# Designing a minibinder for a PTS EIIB type-4 domain

The target is a bacterial PTS EIIB type-4 domain-containing protein.

Target sequence: MSVVLTRIDDRLIHGQVVVGWVQALHARRIILVNDEVRSNAWEQELYALGVPSSLQVEFVSVDEAAERLPEWQAEQTRTILLLADVESMIRLSDRTDAISTVNVGGLHDQDGRSQRLSYVYLSDQEVAQLLELRGRGIRVTAQDVPTAKPVPVEAWT

Starting binder: SSRRRRRVRRMRRRIRRVFDNLIDVVEQSGPDDDNDEEKRQKLEEKYEEYMEEIEEEEKEEEEEN

A model of the two together, with the target as the first chain:
């Protein structure tokens, strides 16, 4: 399908995404699924200035993403869905059955998180949420860059 | 108030983080030196503009109190 990656990355749009994943997957569009970004015109303006002009970027809330996902999957445009955290991903999955895979990218340390992989820090609650996605039949893997081996969630939780 | 100061500090950190991540994109994206320099300049100008807006809002709120 035309949604070629659904990634959790707390940096959202940065070099690993634009230079790594976009190029490796031949993506032409990023859909940034984030309620705070959707409500912040300044943030959207910065993203529009910073990404290559050949890359389409759209900003949506979690609810909007759930409603529009069938549209994006029916289009021909190779698309990356990008979320900042596990909570947003579980909320999206609550509203749609259209997500079959989730890539876990960088999630930095913060209060209540512990290290699971060199680039992944999660609280116990966030681990439970990822395992809930897996229990829903979603393939959950960690992979920071396209050339790395994907690691199934069972191996680091 | 202390809640407002924490929100302003959080907003400053978020703007800086978004800016740094996009500078990372520009620096890694390519060999087009002219476009990279223009993008970097535009990003810096917008970053400084938003940081100045936050500083002005802080001053106005302090003067009202």
């Amino acid at each position: 399908m035309s949604v070629v990656l659904t990634r959790i990355d707390d940096r959202l749009i940065h070099g690993q995404v634009v230079v790594g994943w976009v190029q490796a997957l031949h993506a032409r569009r990023i859909i940034l699924v984030n309620d705070e970004v959707r409500s912040n015109a300044w943030e959207q303006e910065l993203y529009a200035l910073g990404v290559p002009s050949s890359l389409q970027v759209e900003f949506v809330s979690v609810d909007e993403a759930a409603e529009r996902l069938p549209e994006w999957q029916a289009e021909q445009t190779r698309t990356i869905l990008l979320l900042a955290d596990v909570e947003s991903m579980i909320r999206l999955s609550d509203r749609t059955d259209a997500i079959s895979t989730v890539n876990v990218g960088g999630l930095h340390d913060q209060d209540g998180r512990s290290q699971r992989l060199s680039y992944v820090y999660l609280s116990d609650q966030e681990v439970a949420q990822l395992l809930e996605l897996r229990g829903r039949g979603i393939r959950v893997t960690a992979q920071d860059v396209p050339t790395a081996k994907p690691v199934p969630v069972e191996a680091w939780t | 108030s202390s809640r407002r100061r924490r929100r302003v500090r959080r907003m400053r950190r978020r703007i800086r983080r978004v800016f740094d991540n996009l500078i990372d994109v520009v620096e890694q994206s390519g060999p087009d030196d002219d476009n990279d320099e223009e993008k970097r300049q535009k990003l810096e100008e917008k970053y400084e503009e938003y940081m100045e807006e936050i500083e002005e809002e802080e001053k106005e709120e302090e003067e009202e109190n």

All structures here are modeled, and every effect on binding is a computed estimate that no experiment has tested.

## The face around target Trp42 and Leu46

Trial 1 makes the swaps R14Q/Q28R/K46L/Y50W in the starting binder, our first reference, and ranks lower. On binder helix 1, Gln14 replaces arginine's salt bridges to target Glu36 and Glu43 with a hydrogen bond to Glu43. On helix 2, Leu46 gives up lysine's salt bridge to target Glu45, and Trp50 loses tyrosine's contact with target Leu46. No single loss can be assigned the blame.

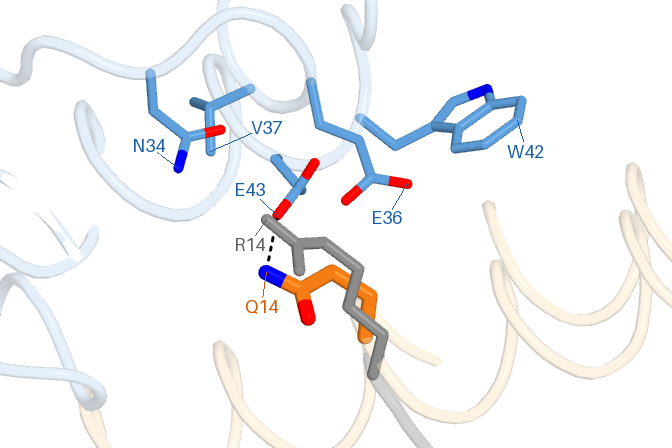
R14Q near target Glu36, Trp42 and Glu43, with the old side chain gray, the new one orange and target residues blue. Here and below, any dashes link polar atoms that lie close in one sampled model; only those that persist from model to model count as bonds in the text.

Trial 2, V18A/S29T/L43F, is strongly disfavored by the calculation. Binder Val18 rests against target Glu43, Leu46 and Tyr47, whereas the smaller alanine reaches only Tyr47, probably leaving the interface underfilled. Binder Phe43 keeps leucine's partners, and Thr29 settles against target Pro52.

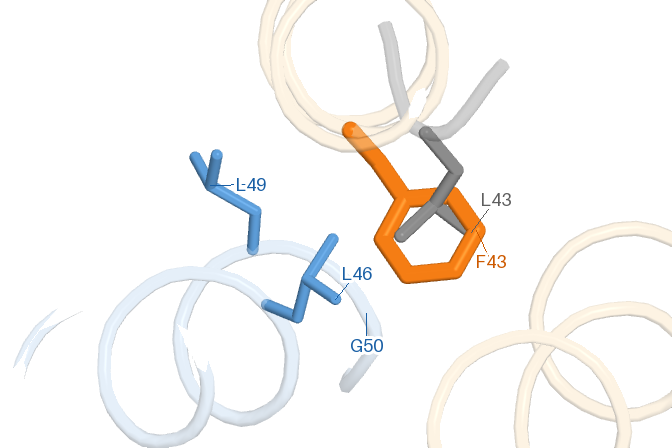
L43F beside target Leu46, Leu49 and Gly50.

In trial 3, N21P/L22K/K39S ranks far lower, and the model cannot place the binder reliably. In the reference, binder Asn21 hydrogen-bonds to target Arg11, Leu22 covers target Leu46, Tyr47 and Gly50, and Lys39 bonds to the backbone of target Val51. Proline may disrupt helix 1, while lysine at 22 would bring charge into a nonpolar patch.

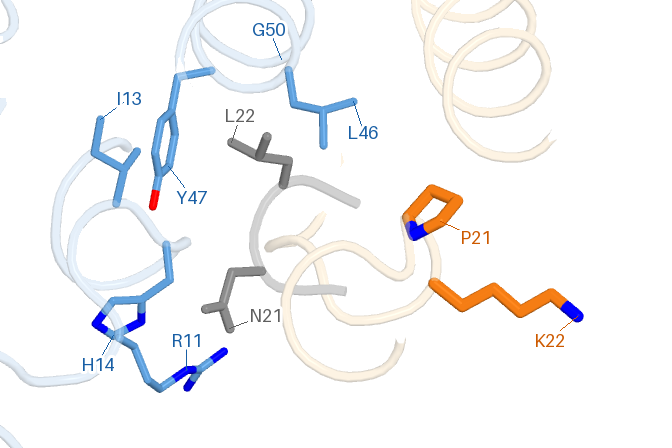
N21P/L22K laid onto the reference pose, near target Arg11, His14, Leu46 and Tyr47.

Trial 4 combines I15V/V26A/L43I/Y47M and is inferior by the score. Binder Val15 loses isoleucine's contact with target Trp42. Binder Ile43 retains target Gly50 but loses Leu46 and Leu49, suggesting that branching close to the backbone fits this spot poorly.

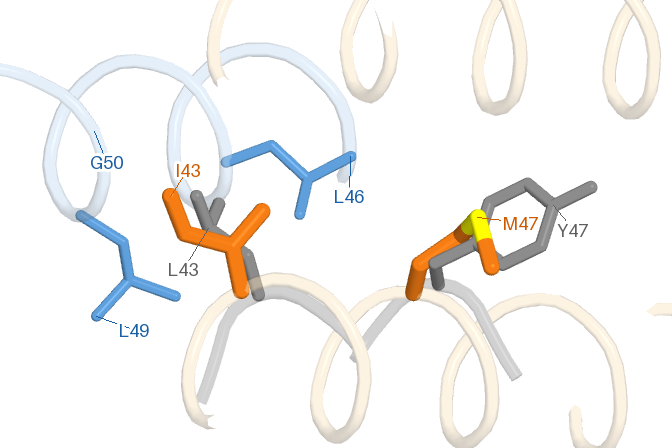
L43I/Y47M with target Leu46, Leu49 and Gly50.

## The edges of the nonpolar patch

The swaps of trial 5, R7L/V25I/Y47H, are predicted to diminish binding. Binder Ile25 meets target His14 and Val18 just as valine does, position 7 makes no lasting contact, and His47 loses only a glancing touch on target Leu46. The contacts do not explain the drop.

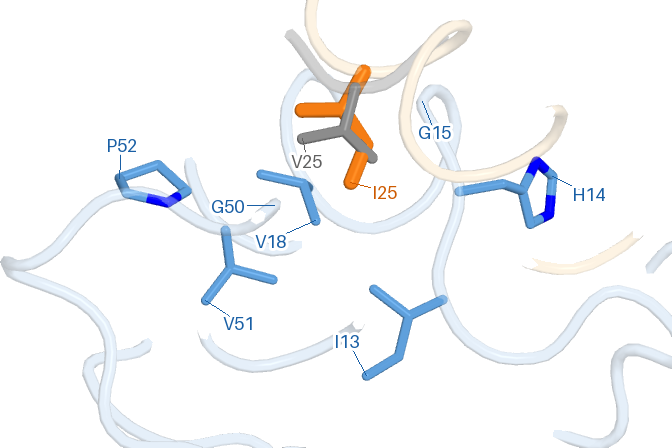
V25I near target Ile13, His14 and Val18.

Trial 6, K42Q/E49Q/E53H, is favored by the calculation and becomes the reference. Binder Gln42 keeps lysine's contact with target Leu49. Gln49 and His53 both lie against target Trp42, where the glutamates had no lasting partner. Binder Lys46 also reaches that ring, while Arg14 and Ile15 leave it. Helix 2 plausibly gains by covering the tryptophan and by shedding negative charge near an acidic target helix.

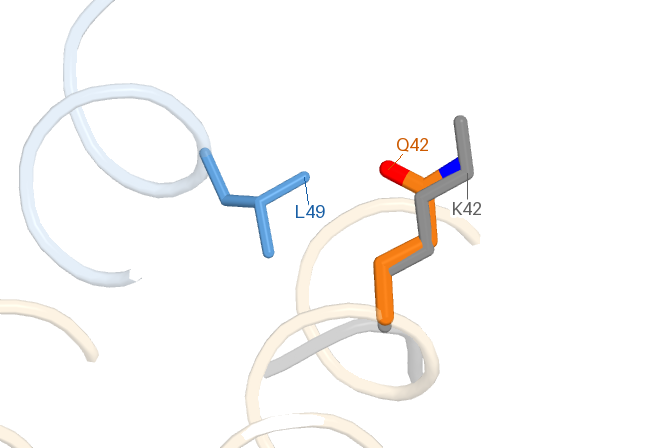
K42Q beside target Leu49.

With I15V/L22F/S29A/Q49R, trial 7 is far inferior by the score and yields no dependable binding mode. Phenylalanine may crowd the space that binder Leu22 fills against target Leu46, Tyr47 and Gly50. However, binder Gln49, a partner of target Trp42, changes too, so the cause is uncertain.

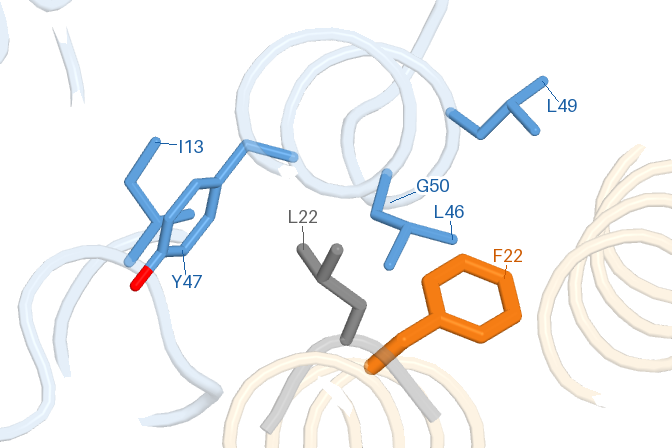
L22F near target Ile13, Leu46, Tyr47 and Gly50.

## Helix 1 and its charged neighbors

Trial 8, R10L/R14Q/I15V/N21D, ranks about level with the reference, which stays. Binder positions 10 and 14 lose their salt bridges to target Glu36, and 14 also its bridge to Glu43. Binder Asp21 trades asparagine's hydrogen bonds for a salt bridge with target Arg11, while Asp24 loses its own bridge to that arginine. Either the arginines' bridges matter little, or gains elsewhere, such as binder Tyr50 meeting target Leu46, offset them.

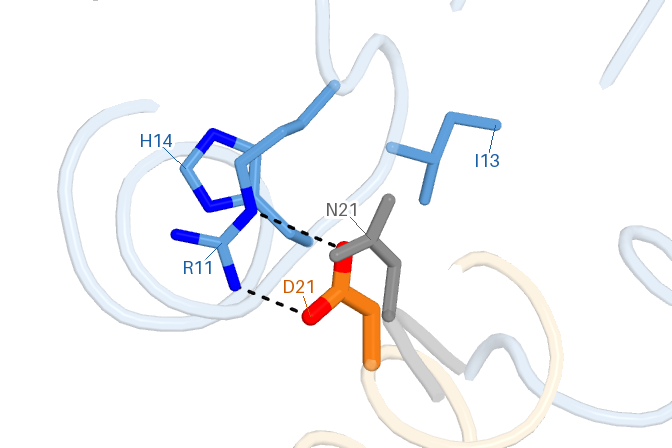
N21D with target Arg11, Ile13 and His14.

The calculation strongly disfavors V18T/D24E/L43Y in trial 9. Binder Thr18 hydrogen-bonds to target Glu43 but loses target Leu46, as do binder Ile15 and Leu22. Binder Glu24 keeps the salt bridge to target Arg11, and Tyr43 keeps leucine's partners. A polar bond seems a poor exchange for covering that target leucine.

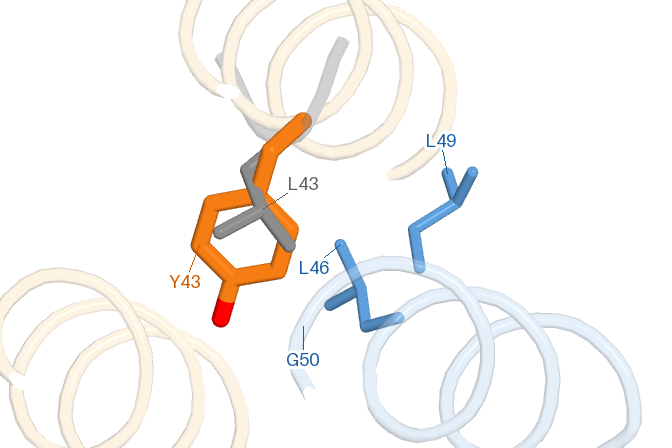
L43Y beside target Leu46, Leu49 and Gly50.

Trial 10, R14F/Q42M/L43I/Y47I, ranks much lower, with no trustworthy placement of the binder. Phenylalanine at 14 cannot pair with target Glu36 and Glu43 as arginine does, and isoleucine at 43 has already accompanied lost packing. Either could contribute.

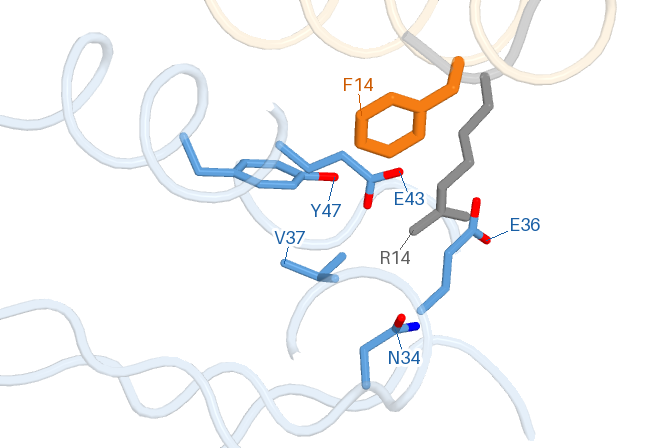
R14F near target Glu36, Glu43 and Tyr47.

## Where both helices meet the target

In trial 11, I15G/S29T/K46F/E60R is predicted to boost binding, and these swaps join the reference. Binder Phe46 gives up lysine's salt bridge to target Glu45 but still lies across target Trp42, Glu45, Leu46 and Leu49, a largely nonpolar surface that should suit an aromatic ring. Binder Thr29 meets target Pro52, and His53 gains a hydrogen bond to target Trp42. Binder Gly15 loses most of isoleucine's packing, and Arg60 has no lasting partner. Phe46 is a plausible contributor, though it is not tested alone.

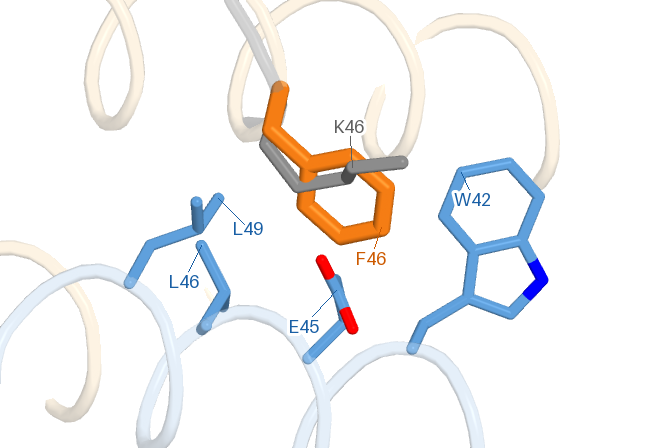
K46F against target Trp42, Glu45, Leu46 and Leu49.

## The target's Arg11 to Val19 segment

Trial 12 introduces D24E/V25I/Q28L and leaves predicted binding essentially unchanged, so the reference stands. Binder Glu24 adds a salt bridge to target Arg11, Ile25 additionally reaches target Ile13, and Leu28 keeps glutamine's contacts with target Gly15 and Val19. Extra contacts need not improve a design.

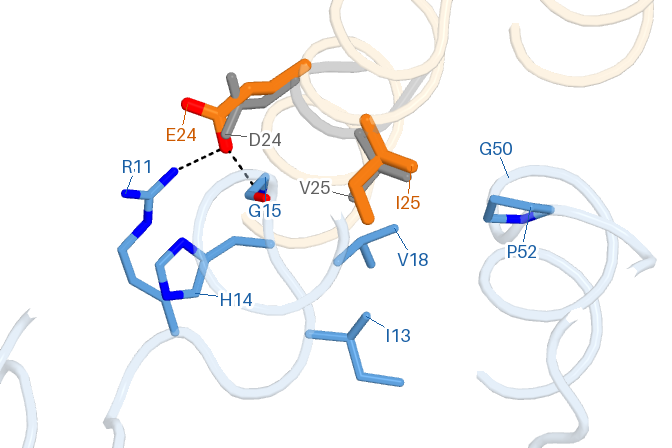
V25I/D24E near target Arg11, Ile13, His14 and Gly15.

For trial 13, V25I/Q28L/E38G, the calculation shows no real preference, and nothing is carried forward. Binder Ile25 and Leu28 repeat their contacts, position 38 stays off the interface, and Asp24 loses its hydrogen bond to the backbone of target Gly15. This edge appears tolerant of modest changes.

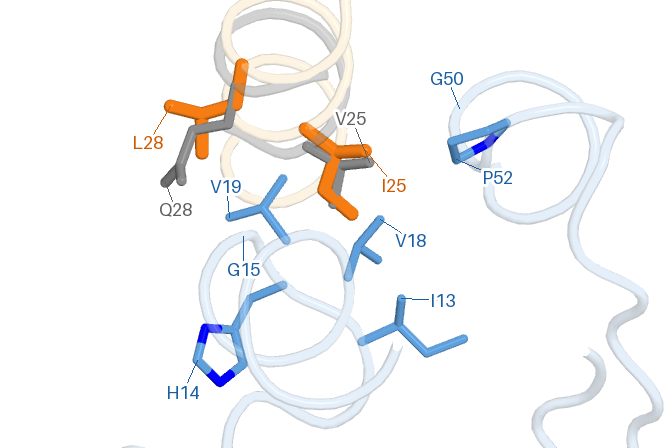
V25I/Q28L with target Ile13, Gly15, Val18 and Val19.

## Polar contacts and the central leucines

N21Y/Q28M/Y50I/H53M makes trial 14 far inferior by the score, and its docking is unresolved. The swaps remove the binder side chains that hydrogen-bond to the target: Asn21 to the Arg11 backbone, Tyr50 to Asn40, and His53 to Trp42. Changing both ends of the interface together may leave too little to orient the binder.

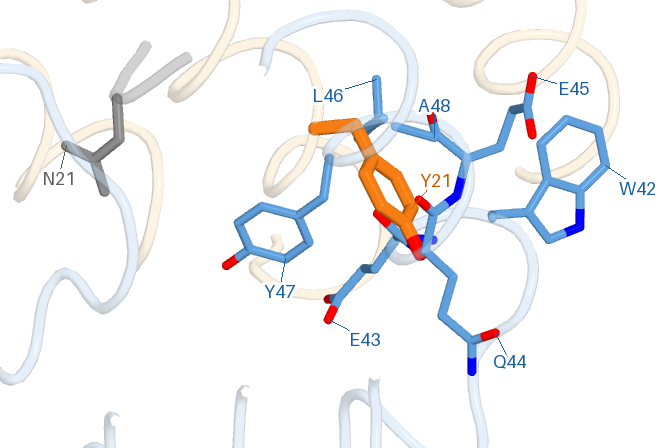
N21Y laid onto the reference pose, with target Glu43, Leu46 and Tyr47 among the residues drawn.

Trial 15, V18L/L22Q/L43M, ranks lower. Binder Gln22 hydrogen-bonds to the backbone of target Tyr47 but loses leucine's contacts with target Leu46 and Gly50. Binder Met43 trades target Leu46 for Leu49. Although binder Leu18 adds contact with target Glu43, thinner nonpolar packing at the center probably outweighs it.

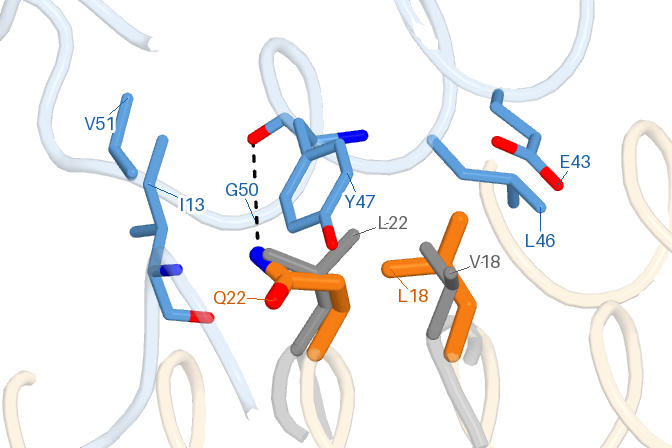
L22Q/V18L near target Glu43, Leu46, Tyr47 and Gly50.

## The binder's outer surface

Trial 16, R17Q/D34E/E37A, is comparable by the score and is not adopted. None of these binder positions holds a lasting target contact before or after, consistent with the neutral result.

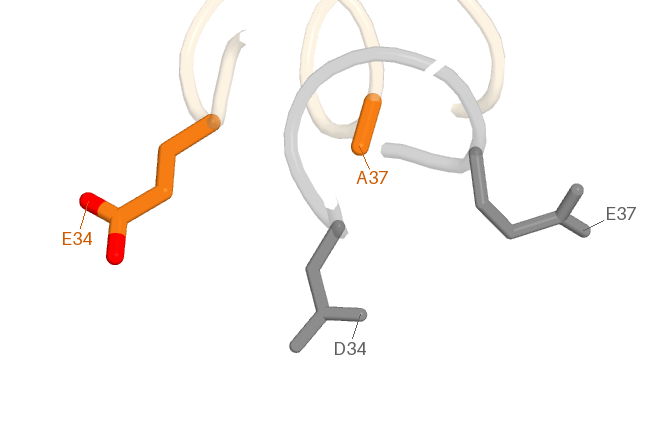
D34E/E37A with the old binder laid onto the new pose and no target residue close enough to draw.

## What the target wants

The best design is the reference from trial 11. It carries I15G/S29T/K42Q/K46F/E49Q/E53H/E60R, ranks above the start and has a confidently predicted interface.

Its sequence: SSRRRRRVRRMRRRGRRVFDNLIDVVEQTGPDDDNDEEKRQQLEEFYEQYMEHIEEEEKREEEEN

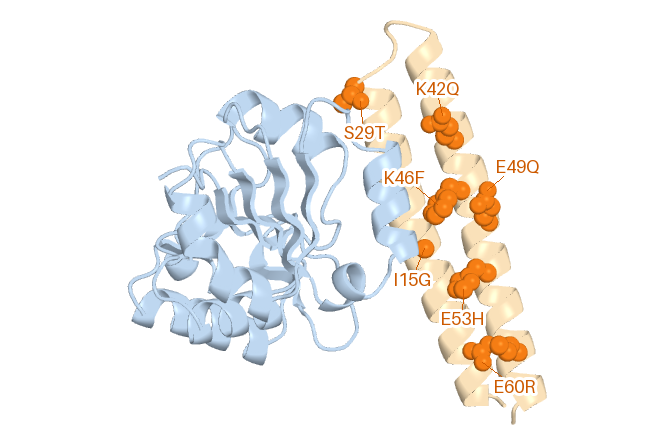
The whole final complex, with the target pale blue, the binder pale orange and side chains that differ from the start as orange spheres.

Since swaps always come in groups, each positional preference is an inference. The predictions favor an aliphatic center, with binder Val18, Leu22 and Leu43 covering target Leu46, Tyr47 and Gly50. Every variant altering one of these ranks lower, so the calculations argue against shrinking or enlarging them, making them polar, or using isoleucine at 43.

Around target Trp42, they favor uncharged side chains on helix 2: aromatic Phe46, Tyr50 and His53, with Gln49 alongside. Glutamates at 49 and 53 appear less suitable, and binder position 15 can do without a side chain.

Near target Arg11, the predictions favor a compact polar residue at binder position 21, asparagine or aspartate, over proline or tyrosine. Binder Arg14 complements target Glu36 and Glu43, although glutamine can be tolerated. Binder Thr29 and Lys39 meet target Pro52 and the Val51 backbone, while positions 24, 25 and 28 accept modest changes. Overall, the predictions favor keeping target Leu46 and Trp42 covered over adding peripheral contacts.